Antibody interface design against L-rhamnose mutarotase

The target is L-rhamnose mutarotase from Gammaproteobacteria, an enzyme that interconverts the anomers of rhamnose. The site is a largely helical surface where acidic side chains lie beside a hydrophobic patch. All structures and binding changes described here are computational predictions, not experimental observations.

Target sequence: MKSWALTIELRNQKAVDIYREMHVNQIPEIHAGDGALAKIGVKTMQIFFMKPNMLFMYMETIDDFIPSREFTHALTLNPKVKEFDDYVHGELLQRVFMNDGPTEWAVMDKFYQFDARPDPVQY

Starting antibody Fv: VH: EVQLVQSGAEVKKPGSSVKVSCKASGYNFVLRRIHWVRQAPGQGLEWIGEIAPLLGEIKYNQKFKDRATLTVDKSTSTAYMELSSLRSEDTAVYYCARALVRPSKGVLDVWGQGTLVTVSS VL: DIQMTQSPSSVSASVGDRVTITCKASQSISDYLAWYQQKPGKSPKLLIYKVGNLQSGVPSRFSDSGSGTDFTLTISSLQPEDFATYFCQQDYSYPLTFGGGTKVEIK

The two are predicted to dock like this:
Amino acid sequence: MKSWALTIELRNQKAVDIYREMHVNQIPEIHAGDGALAKIGVKTMQIFFMKPNMLFMYMETIDDFIPSREFTHALTLNPKVKEFDDYVHGELLQRVFMNDGPTEWAVMDKFYQFDARPDPVQY
Amino acid sequence: EVQLVQSGAEVKKPGSSVKVSCKASGYNFVLRRIHWVRQAPGQGLEWIGEIAPLLGEIKYNQKFKDRATLTVDKSTSTAYMELSSLRSEDTAVYYCARALVRPSKGVLDVWGQGTLVTVSS
Amino acid sequence: DIQMTQSPSSVSASVGDRVTITCKASQSISDYLAWYQQKPGKSPKLLIYKVGNLQSGVPSRFSDSGSGTDFTLTISSLQPEDFATYFCQQDYSYPLTFGGGTKVEIK
Repeated sequence: MKSWALTIELRNQKAVDIYREMHVNQIPEIHAGDGALAKIGVKTMQIFFMKPNMLFMYMETIDDFIPSREFTHALTLNPKVKEFDDYVHGELLQRVFMNDGPTEWAVMDKFYQFDARPDPVQY
Repeated sequence: EVQLVQSGAEVKKPGSSVKVSCKASGYNFVLRRIHWVRQAPGQGLEWIGEIAPLLGEIKYNQKFKDRATLTVDKSTSTAYMELSSLRSEDTAVYYCARALVRPSKGVLDVWGQGTLVTVSS
Repeated sequence: DIQMTQSPSSVSASVGDRVTITCKASQSISDYLAWYQQKPGKSPKLLIYKVGNLQSGVPSRFSDSGSGTDFTLTISSLQPEDFATYFCQQDYSYPLTFGGGTKVEIK
């Protein structure tokens, strides 16, 4: 199992409001247990907001997971997945300043792990 | 099938206003920008402006900013373009068009049938 | 405003001919260029966007090339349904601007 942290910006306050509402009104083609996220190997995903406009995503995935490959593959699974992705990336989100990577979300560099669980997981 | 169906042709006097409607169907109206473009007889295409239905963002060609008003009615999936203080040189076919979202928002993938507005005394 | 200059203004061609239309921008627009086809009495139809991206349902005989200021649309083997006026359009900056058009006529 792998873990990932990613970051991206929202364009403005209206974009913040719309983005949050779109995730409250979840699209089953993406968010259901048999939706696109699950199909590409995402095991869990959390998105955090920091004022005024920053998003942080944490996700855990299968071992054979490459964000650029899998996020691209997800767009082929259902037209509604592509519609959602196109809208959020075309209208609401923008790359953080120094993101020169292959994904719209900047993949962050993990440099520390602590696991106090009885059965620790190496990510 | 994605369609943009516009209101019918209009004949107007100089100094009056016209409001053209554009009813969208076959897609999620609020997720795409609507642009307005005109074509005078025998002439090329001229961009008037755009509106983002959900974001509420509006951009106008500076040439029209004092006379053009773009609006939407999300409940009826309809966009409107109003042009005031009409002159004879405003005689044109007025198009609404749906934009892509990526790779950019200025690519017009579906067009309405056009609305002829004739301004004559 | 970015001016878009198309040439030629018209071309006479026969079915099967290779037709090339050029479009020049008054300043760099990178590859933010689209091409539209318009038949008499009809609205424009999108052919190609962001140089090299063929719209769904558009025949593969249509292609384009270019970057910066100089762009071309090519119809590799002209068909009867291709007699129309063609417009380029930049979407690099506001206001969006179109070329003056190129009419492709039957010879």

Numbering is sequential along each chain, not by an antibody scheme. In the starting model, heavy-chain Leu31 (CDR-H1), Leu54 and Leu55 (CDR-H2) cover the region around target Ile18 and Tyr87. Heavy-chain Arg33 (CDR-H1), Val101, Arg102 and Lys105 (CDR-H3) meet the acidic stretch from target Asp85 to Glu91. Each step makes one or more swaps in the best design so far, called the parent, and is compared with it.

1. Heavy-chain Leu55Lys with Lys105Arg is predicted to bind far worse. In the parent, Leu55 lies against target Lys14, Ile18 and Glu91, while Lys105 hydrogen-bonds to the backbone of target Gly90. The variant has no reliable modelled placement. A lysine beside target Lys14 may exchange hydrophobic contact for repulsion, although either swap could be responsible.

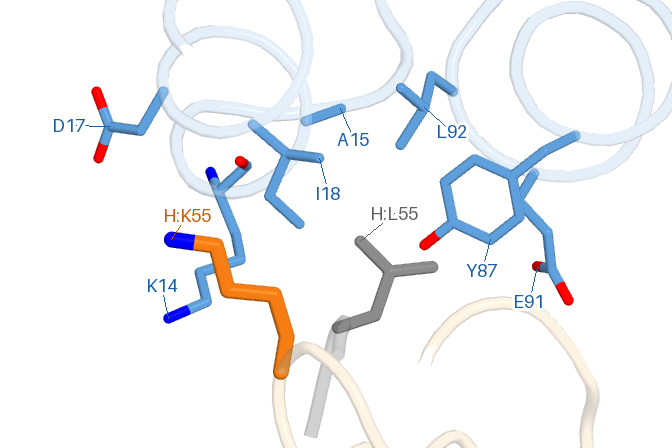
Heavy-chain Leu55Lys overlaid on the parent's pose, with the old side chain gray, the new one orange, and target residues including Lys14, Ile18 and Glu91 blue. Here and below, any dashes link polar atoms that lie close in one sampled model; the text goes by what most predictions agree on, which may be fewer bonds.

2. Heavy-chain Leu54Val, Glu57Asp and Lys105Tyr together have a strongly negative predicted effect. The parent's Leu54 rests on target Ile18 and Tyr87, and its Glu57 only grazes target Asn12. No dependable complex emerges, but valine may fall short of the hydrophobic patch, and tyrosine removes a positive charge near target Glu91.

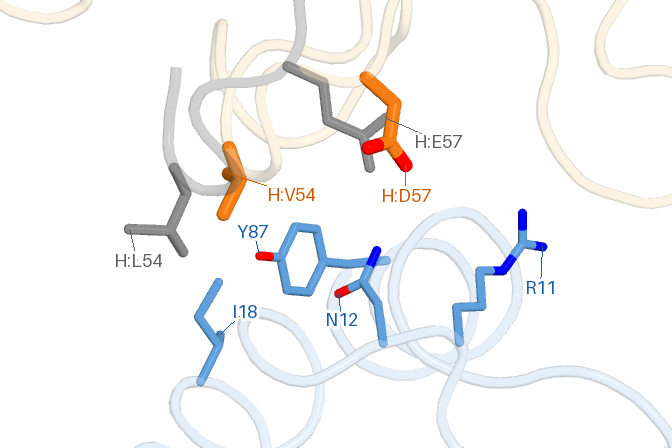
Heavy-chain Leu54Val and Glu57Asp with target Arg11, Asn12, Ile18 and Tyr87.

3. Heavy-chain Arg33Tyr is expected to hurt greatly. The arginine forms a salt bridge with target Glu91, which neutral tyrosine cannot reproduce, and the variant's orientation is uncertain. Because this swap comes alone, it suggests that the charge pair anchors the interface.

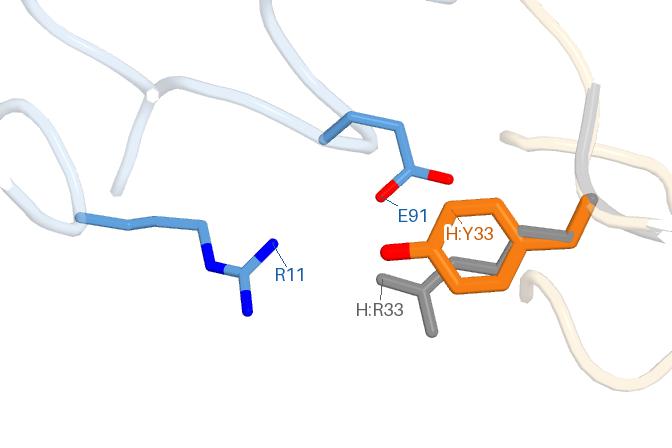
Heavy-chain Arg33Tyr overlaid on the parent's pose, with target Arg11 and Glu91.

4. With heavy-chain Arg32Phe, Ile34Thr and Ser104Ala, the design is expected to be a stronger binder and becomes the parent. None of these positions touches the target steadily, before or after. Elsewhere, heavy-chain Lys105 gains a salt bridge with target Glu91, while heavy-chain Arg102 loses one with target Glu104. The loops may settle differently, but no single swap can be credited.

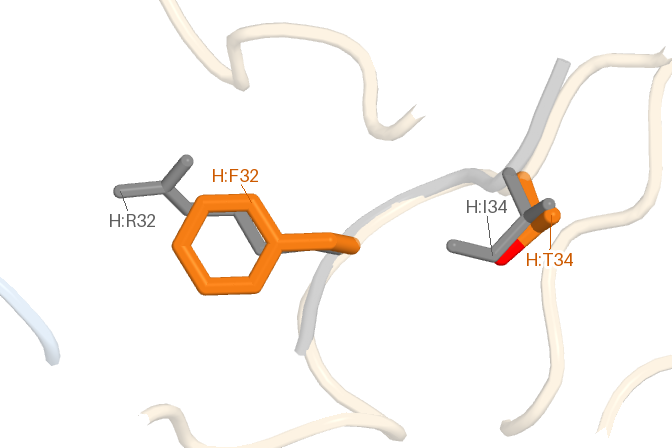
Heavy-chain Arg32Phe and Ile34Thr, with no target residue near enough to draw.

5. Heavy-chain Asn28Phe, Leu31Gln and Arg102Gln are predicted to be very harmful in combination. In the parent, Asn28 brushes target Glu83, Leu31 lies on target Glu83 and Tyr87, and Arg102 pairs with target Asp85. The variant cannot be placed with confidence, perhaps because it gives up a hydrophobic contact and a charge pair at once.

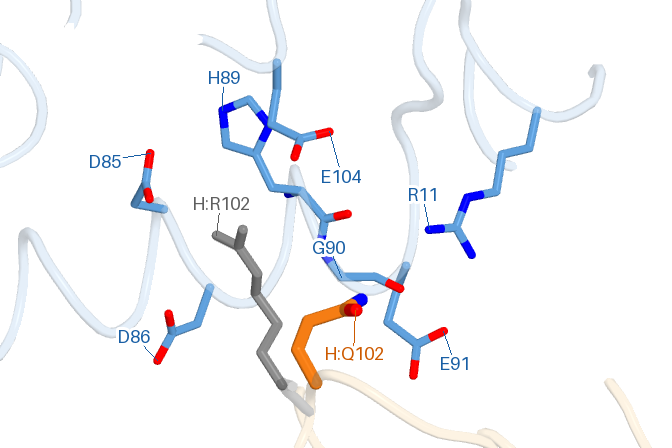
Heavy-chain Arg102Gln overlaid on the parent's pose, near target Asp85, Asp86 and His89.

6. Heavy-chain Leu31Phe with Arg102Tyr is expected to give a weaker binder. Phe31 keeps the leucine's contacts and adds target Met22. Tyr102 stays against target Asp86 and His89 and hydrogen-bonds to Glu104, but the salt bridge to Asp85 disappears. Heavy-chain Val101 also leaves target Asp86. The added contacts apparently do not repay these losses.

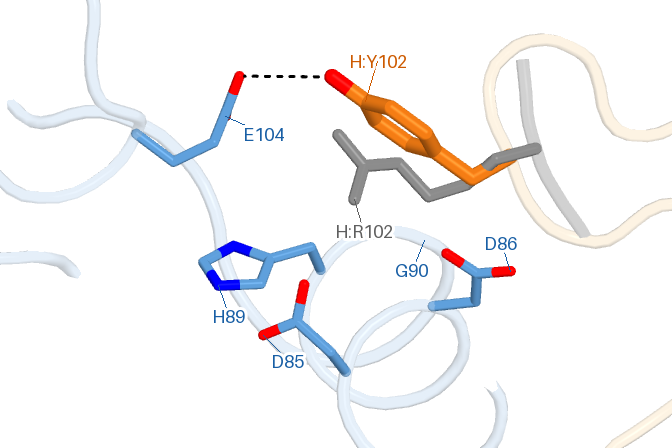
Heavy-chain Arg102Tyr with target Asp85, Asp86, His89 and Glu104.

7. For heavy-chain Val30Thr, Ala99Asp and Lys105Asn, the predicted effect is strongly negative. Asn105 loses the lysine's bonds to target Gly90 and Glu91, although heavy-chain Asn28 and Phe32 gain contacts with target Glu83. Position 30 still skims target Tyr87, and position 99 has no lasting contact. Making CDR-H3 more negative probably suits this acidic site poorly.

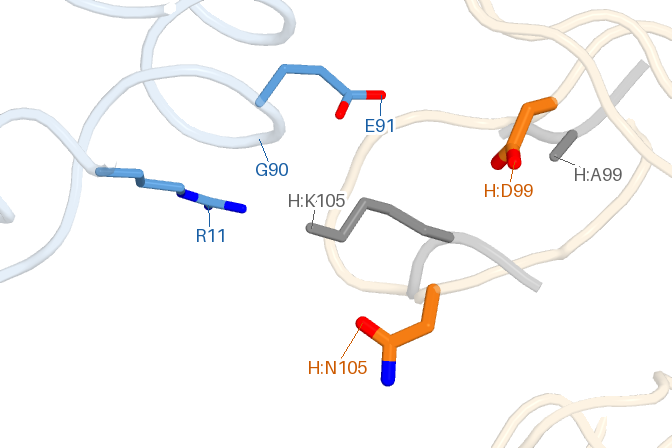
Heavy-chain Lys105Asn and Ala99Asp with target Arg11, Gly90 and Glu91.

8. The design carrying heavy-chain Asn28Tyr and Arg33Phe is predicted to bind much worse. Asn28 has only marginal contact with target Glu83, whereas Arg33 both lies against and pairs with target Glu91. The new contacts cannot be determined, but, as in step 3, replacing the arginine with an uncharged ring may be enough to explain the loss.

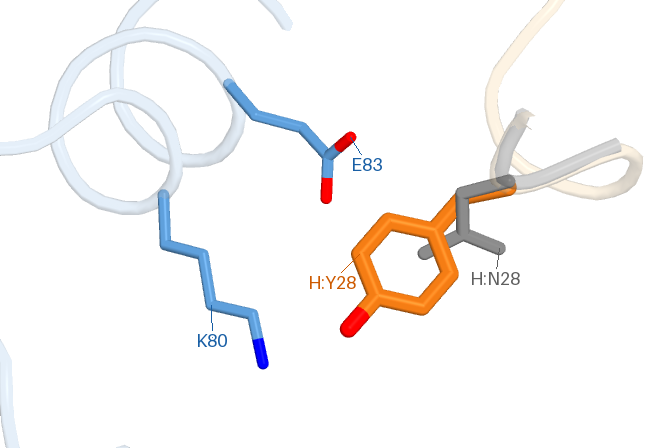
Heavy-chain Asn28Tyr overlaid on the parent's pose, with target Lys80 and Glu83.

9. Heavy-chain Lys105Asn alone is expected to hurt. The hydrogen bond to target Gly90 and the salt bridge to Glu91 vanish, though heavy-chain Arg102 regains its bridge to target Glu104. Lysine therefore seems worth its proximity to the positive target Arg11. The penalty is smaller than in step 7, implicating the other swaps there as well.

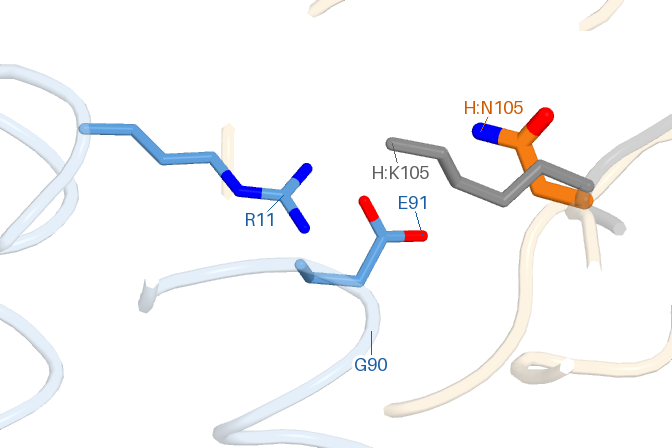
Heavy-chain Lys105Asn beside target Arg11, Gly90 and Glu91.

10. Heavy-chain Asn28Tyr with Arg102His is expected to make a far weaker binder. The parent's Arg102 extends across target Asp86, His89 and Gly90 and pairs with Asp85. Histidine, shorter and mostly neutral, probably cannot do the same. However, no trustworthy complex is obtained, and the tyrosine near target Glu83 may contribute.

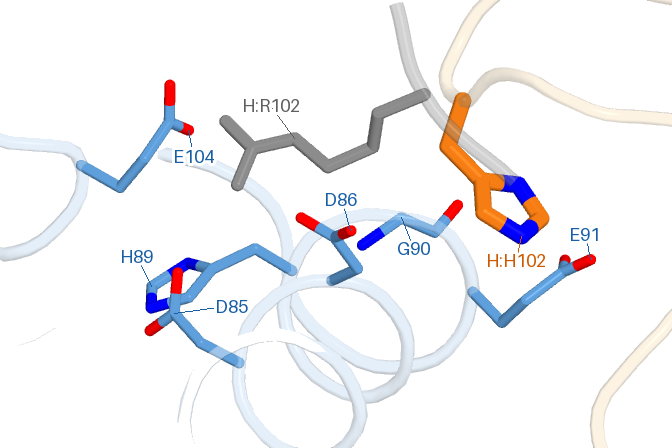
Heavy-chain Arg102His overlaid on the parent's pose, near target Asp85, His89 and Glu104.

11. Heavy-chain Asn28Thr is predicted to be helpful and is carried forward. Where asparagine scarcely reaches target Glu83, threonine hydrogen-bonds to it through both backbone and side chain. Heavy-chain Phe32 now also rests on that glutamate, while heavy-chain Arg33 loses its close packing against target Glu91. A compact hydroxyl side chain appears to seat CDR-H1 better.

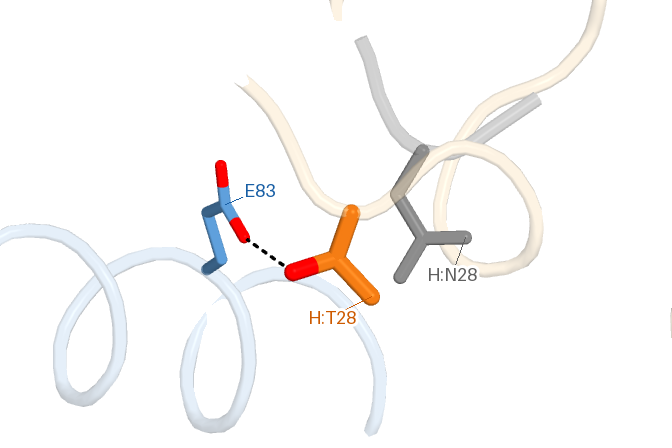
Heavy-chain Asn28Thr with target Glu83.

12. Heavy-chain Phe32Leu, Leu54Phe and Leu55Ile are expected to hurt severely. The parent's Phe32 contacts target Glu83, and its two leucines share target Ile18. The variant finds no well-defined position on the target. All three replacements remain hydrophobic, which suggests that shape matters at one or more of these positions.

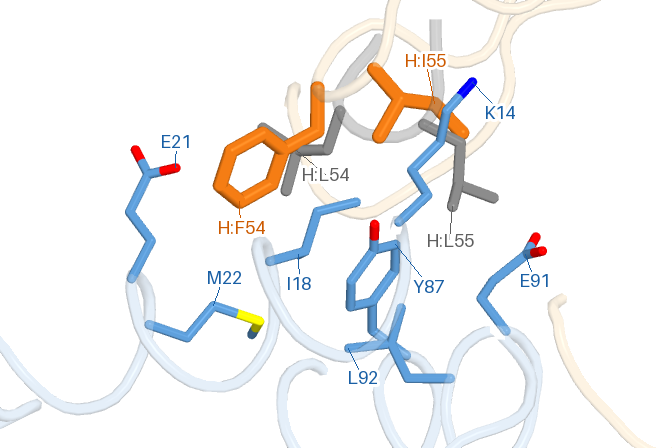
Heavy-chain Leu55Ile and Leu54Phe near target Ile18, Met22, Tyr87 and Glu91.

13. Heavy-chain Val30Thr is predicted to be harmless but no improvement, so the parent stays. The two similarly sized side chains each just graze target Tyr87. Although the parent differs, this points to Ala99Asp as the likelier extra burden in step 7.

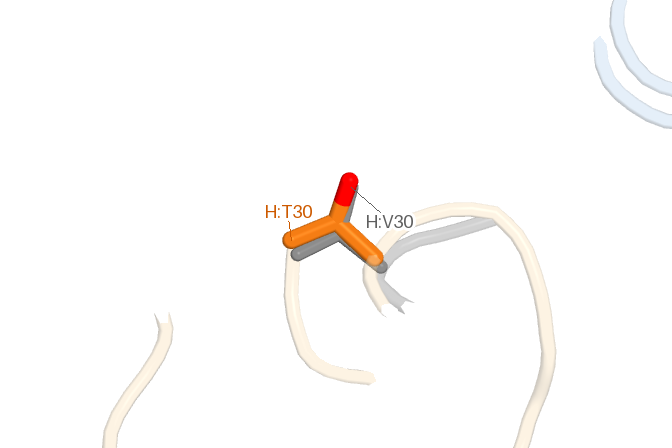
Heavy-chain Val30Thr, with no target residue within drawing distance.

14. Heavy-chain Val30Thr with Pro53Ile has a positive predicted effect, and both swaps enter the parent. Position 30 keeps its faint contact with target Tyr87, and position 53 makes no steady contact in either form. Since Val30Thr alone is neutral, Pro53Ile seems responsible, by itself or in combination. The contacts do not explain the gain, though removing proline may let CDR-H2 adjust.

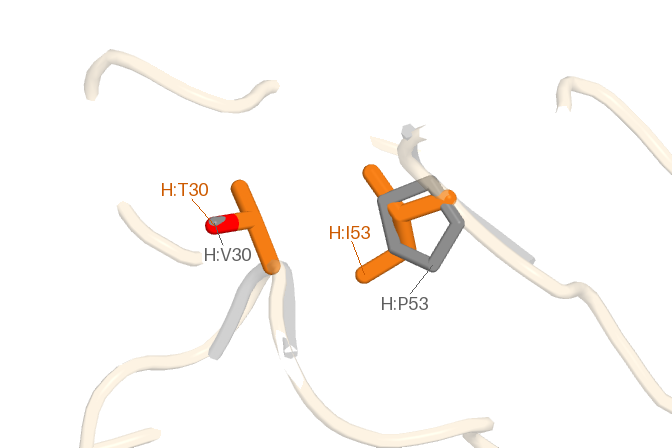
Heavy-chain Val30Thr and Pro53Ile, with no target residue close enough to show.

15. With heavy-chain Val101Tyr, the antibody is predicted to bind worse. Valine sits on target Asp86 and Gly90, whereas tyrosine contacts Asp86, Tyr87 and Glu91. Meanwhile, heavy-chain Lys105 loses its hydrogen bond to target Gly90 and its packing against Glu91. The larger ring plausibly displaces this useful neighbour.

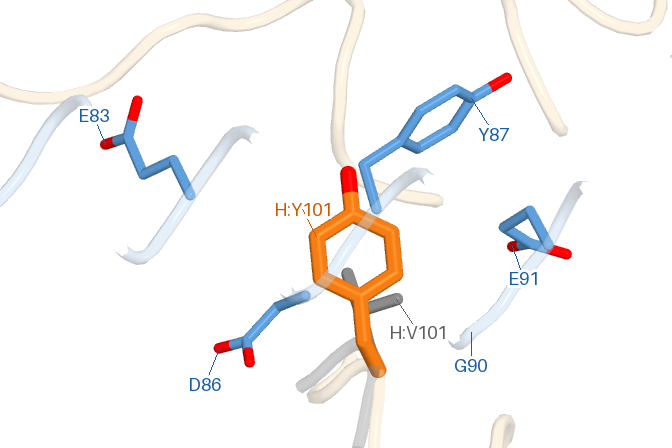
Heavy-chain Val101Tyr among target Asp86, Tyr87, Gly90 and Glu91.

16. Heavy-chain Tyr27Arg, Thr30Leu and Leu55Pro are predicted to be highly harmful. The parent's Tyr27 and Thr30 only skim target Glu83 and Tyr87, respectively, but its Leu55 lies against target Ile18 and Glu91. Proline could remove that contact and distort the loop, although the variant's placement is unresolved and the swaps cannot be separated.

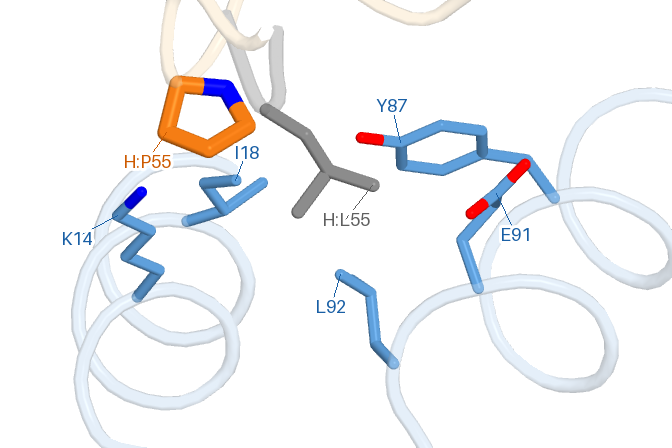
Heavy-chain Leu55Pro near target Lys14, Ile18 and Glu91.

17. Light-chain Asp91Tyr is expected to leave binding about the same and is not retained. Neither side chain at this CDR-L3 position contacts the target steadily, which may explain why a change in both charge and size is tolerated.

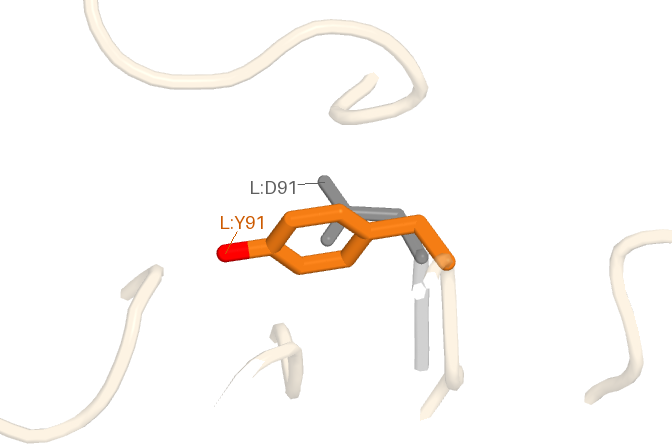
Light-chain Asp91Tyr, with no target residue near enough to draw.

The best design is that of step 14, carrying heavy-chain Asn28Thr, Val30Thr, Arg32Phe, Ile34Thr, Pro53Ile and Ser104Ala. It is predicted to bind far better than the starting antibody, and its interface is modelled with confidence.

Final antibody Fv: VH: EVQLVQSGAEVKKPGSSVKVSCKASGYTFTLFRTHWVRQAPGQGLEWIGEIAILLGEIKYNQKFKDRATLTVDKSTSTAYMELSSLRSEDTAVYYCARALVRPAKGVLDVWGQGTLVTVSS VL: DIQMTQSPSSVSASVGDRVTITCKASQSISDYLAWYQQKPGKSPKLLIYKVGNLQSGVPSRFSDSGSGTDFTLTISSLQPEDFATYFCQQDYSYPLTFGGGTKVEIK

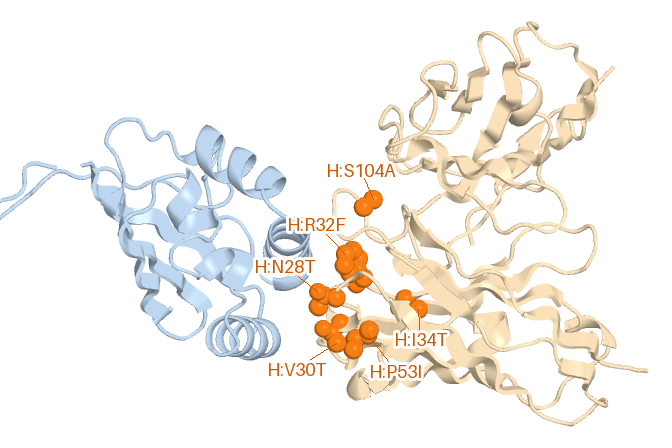
The final complex, with the target pale blue, the antibody pale orange, and side chains that differ from the start as orange spheres.

The predictions favor a heavy chain that meets the target's acids with long, positive side chains. Heavy-chain Arg33 and Lys105 pair with target Glu91, and heavy-chain Arg102 pairs with target Asp85 and, in the final model, Glu104. The lysine also bonds to the backbone of target Gly90. Target Glu83 is best served by a small hydrogen-bonding residue, heavy-chain Thr28, with Phe32 alongside.

Around target Ile18 and Tyr87, the predictions favor keeping heavy-chain Leu31, Leu54 and Leu55, although these are varied only together with other swaps. Compact valine is preferred to tyrosine at heavy-chain position 101. Changes away from direct contact, such as heavy-chain Pro53Ile alongside Val30Thr, can also be expected to help. The changes to avoid are neutralizing the positive anchors, reshaping or adding polarity to the leucine patch, crowding heavy-chain Lys105, and probably adding negative charge to CDR-H3.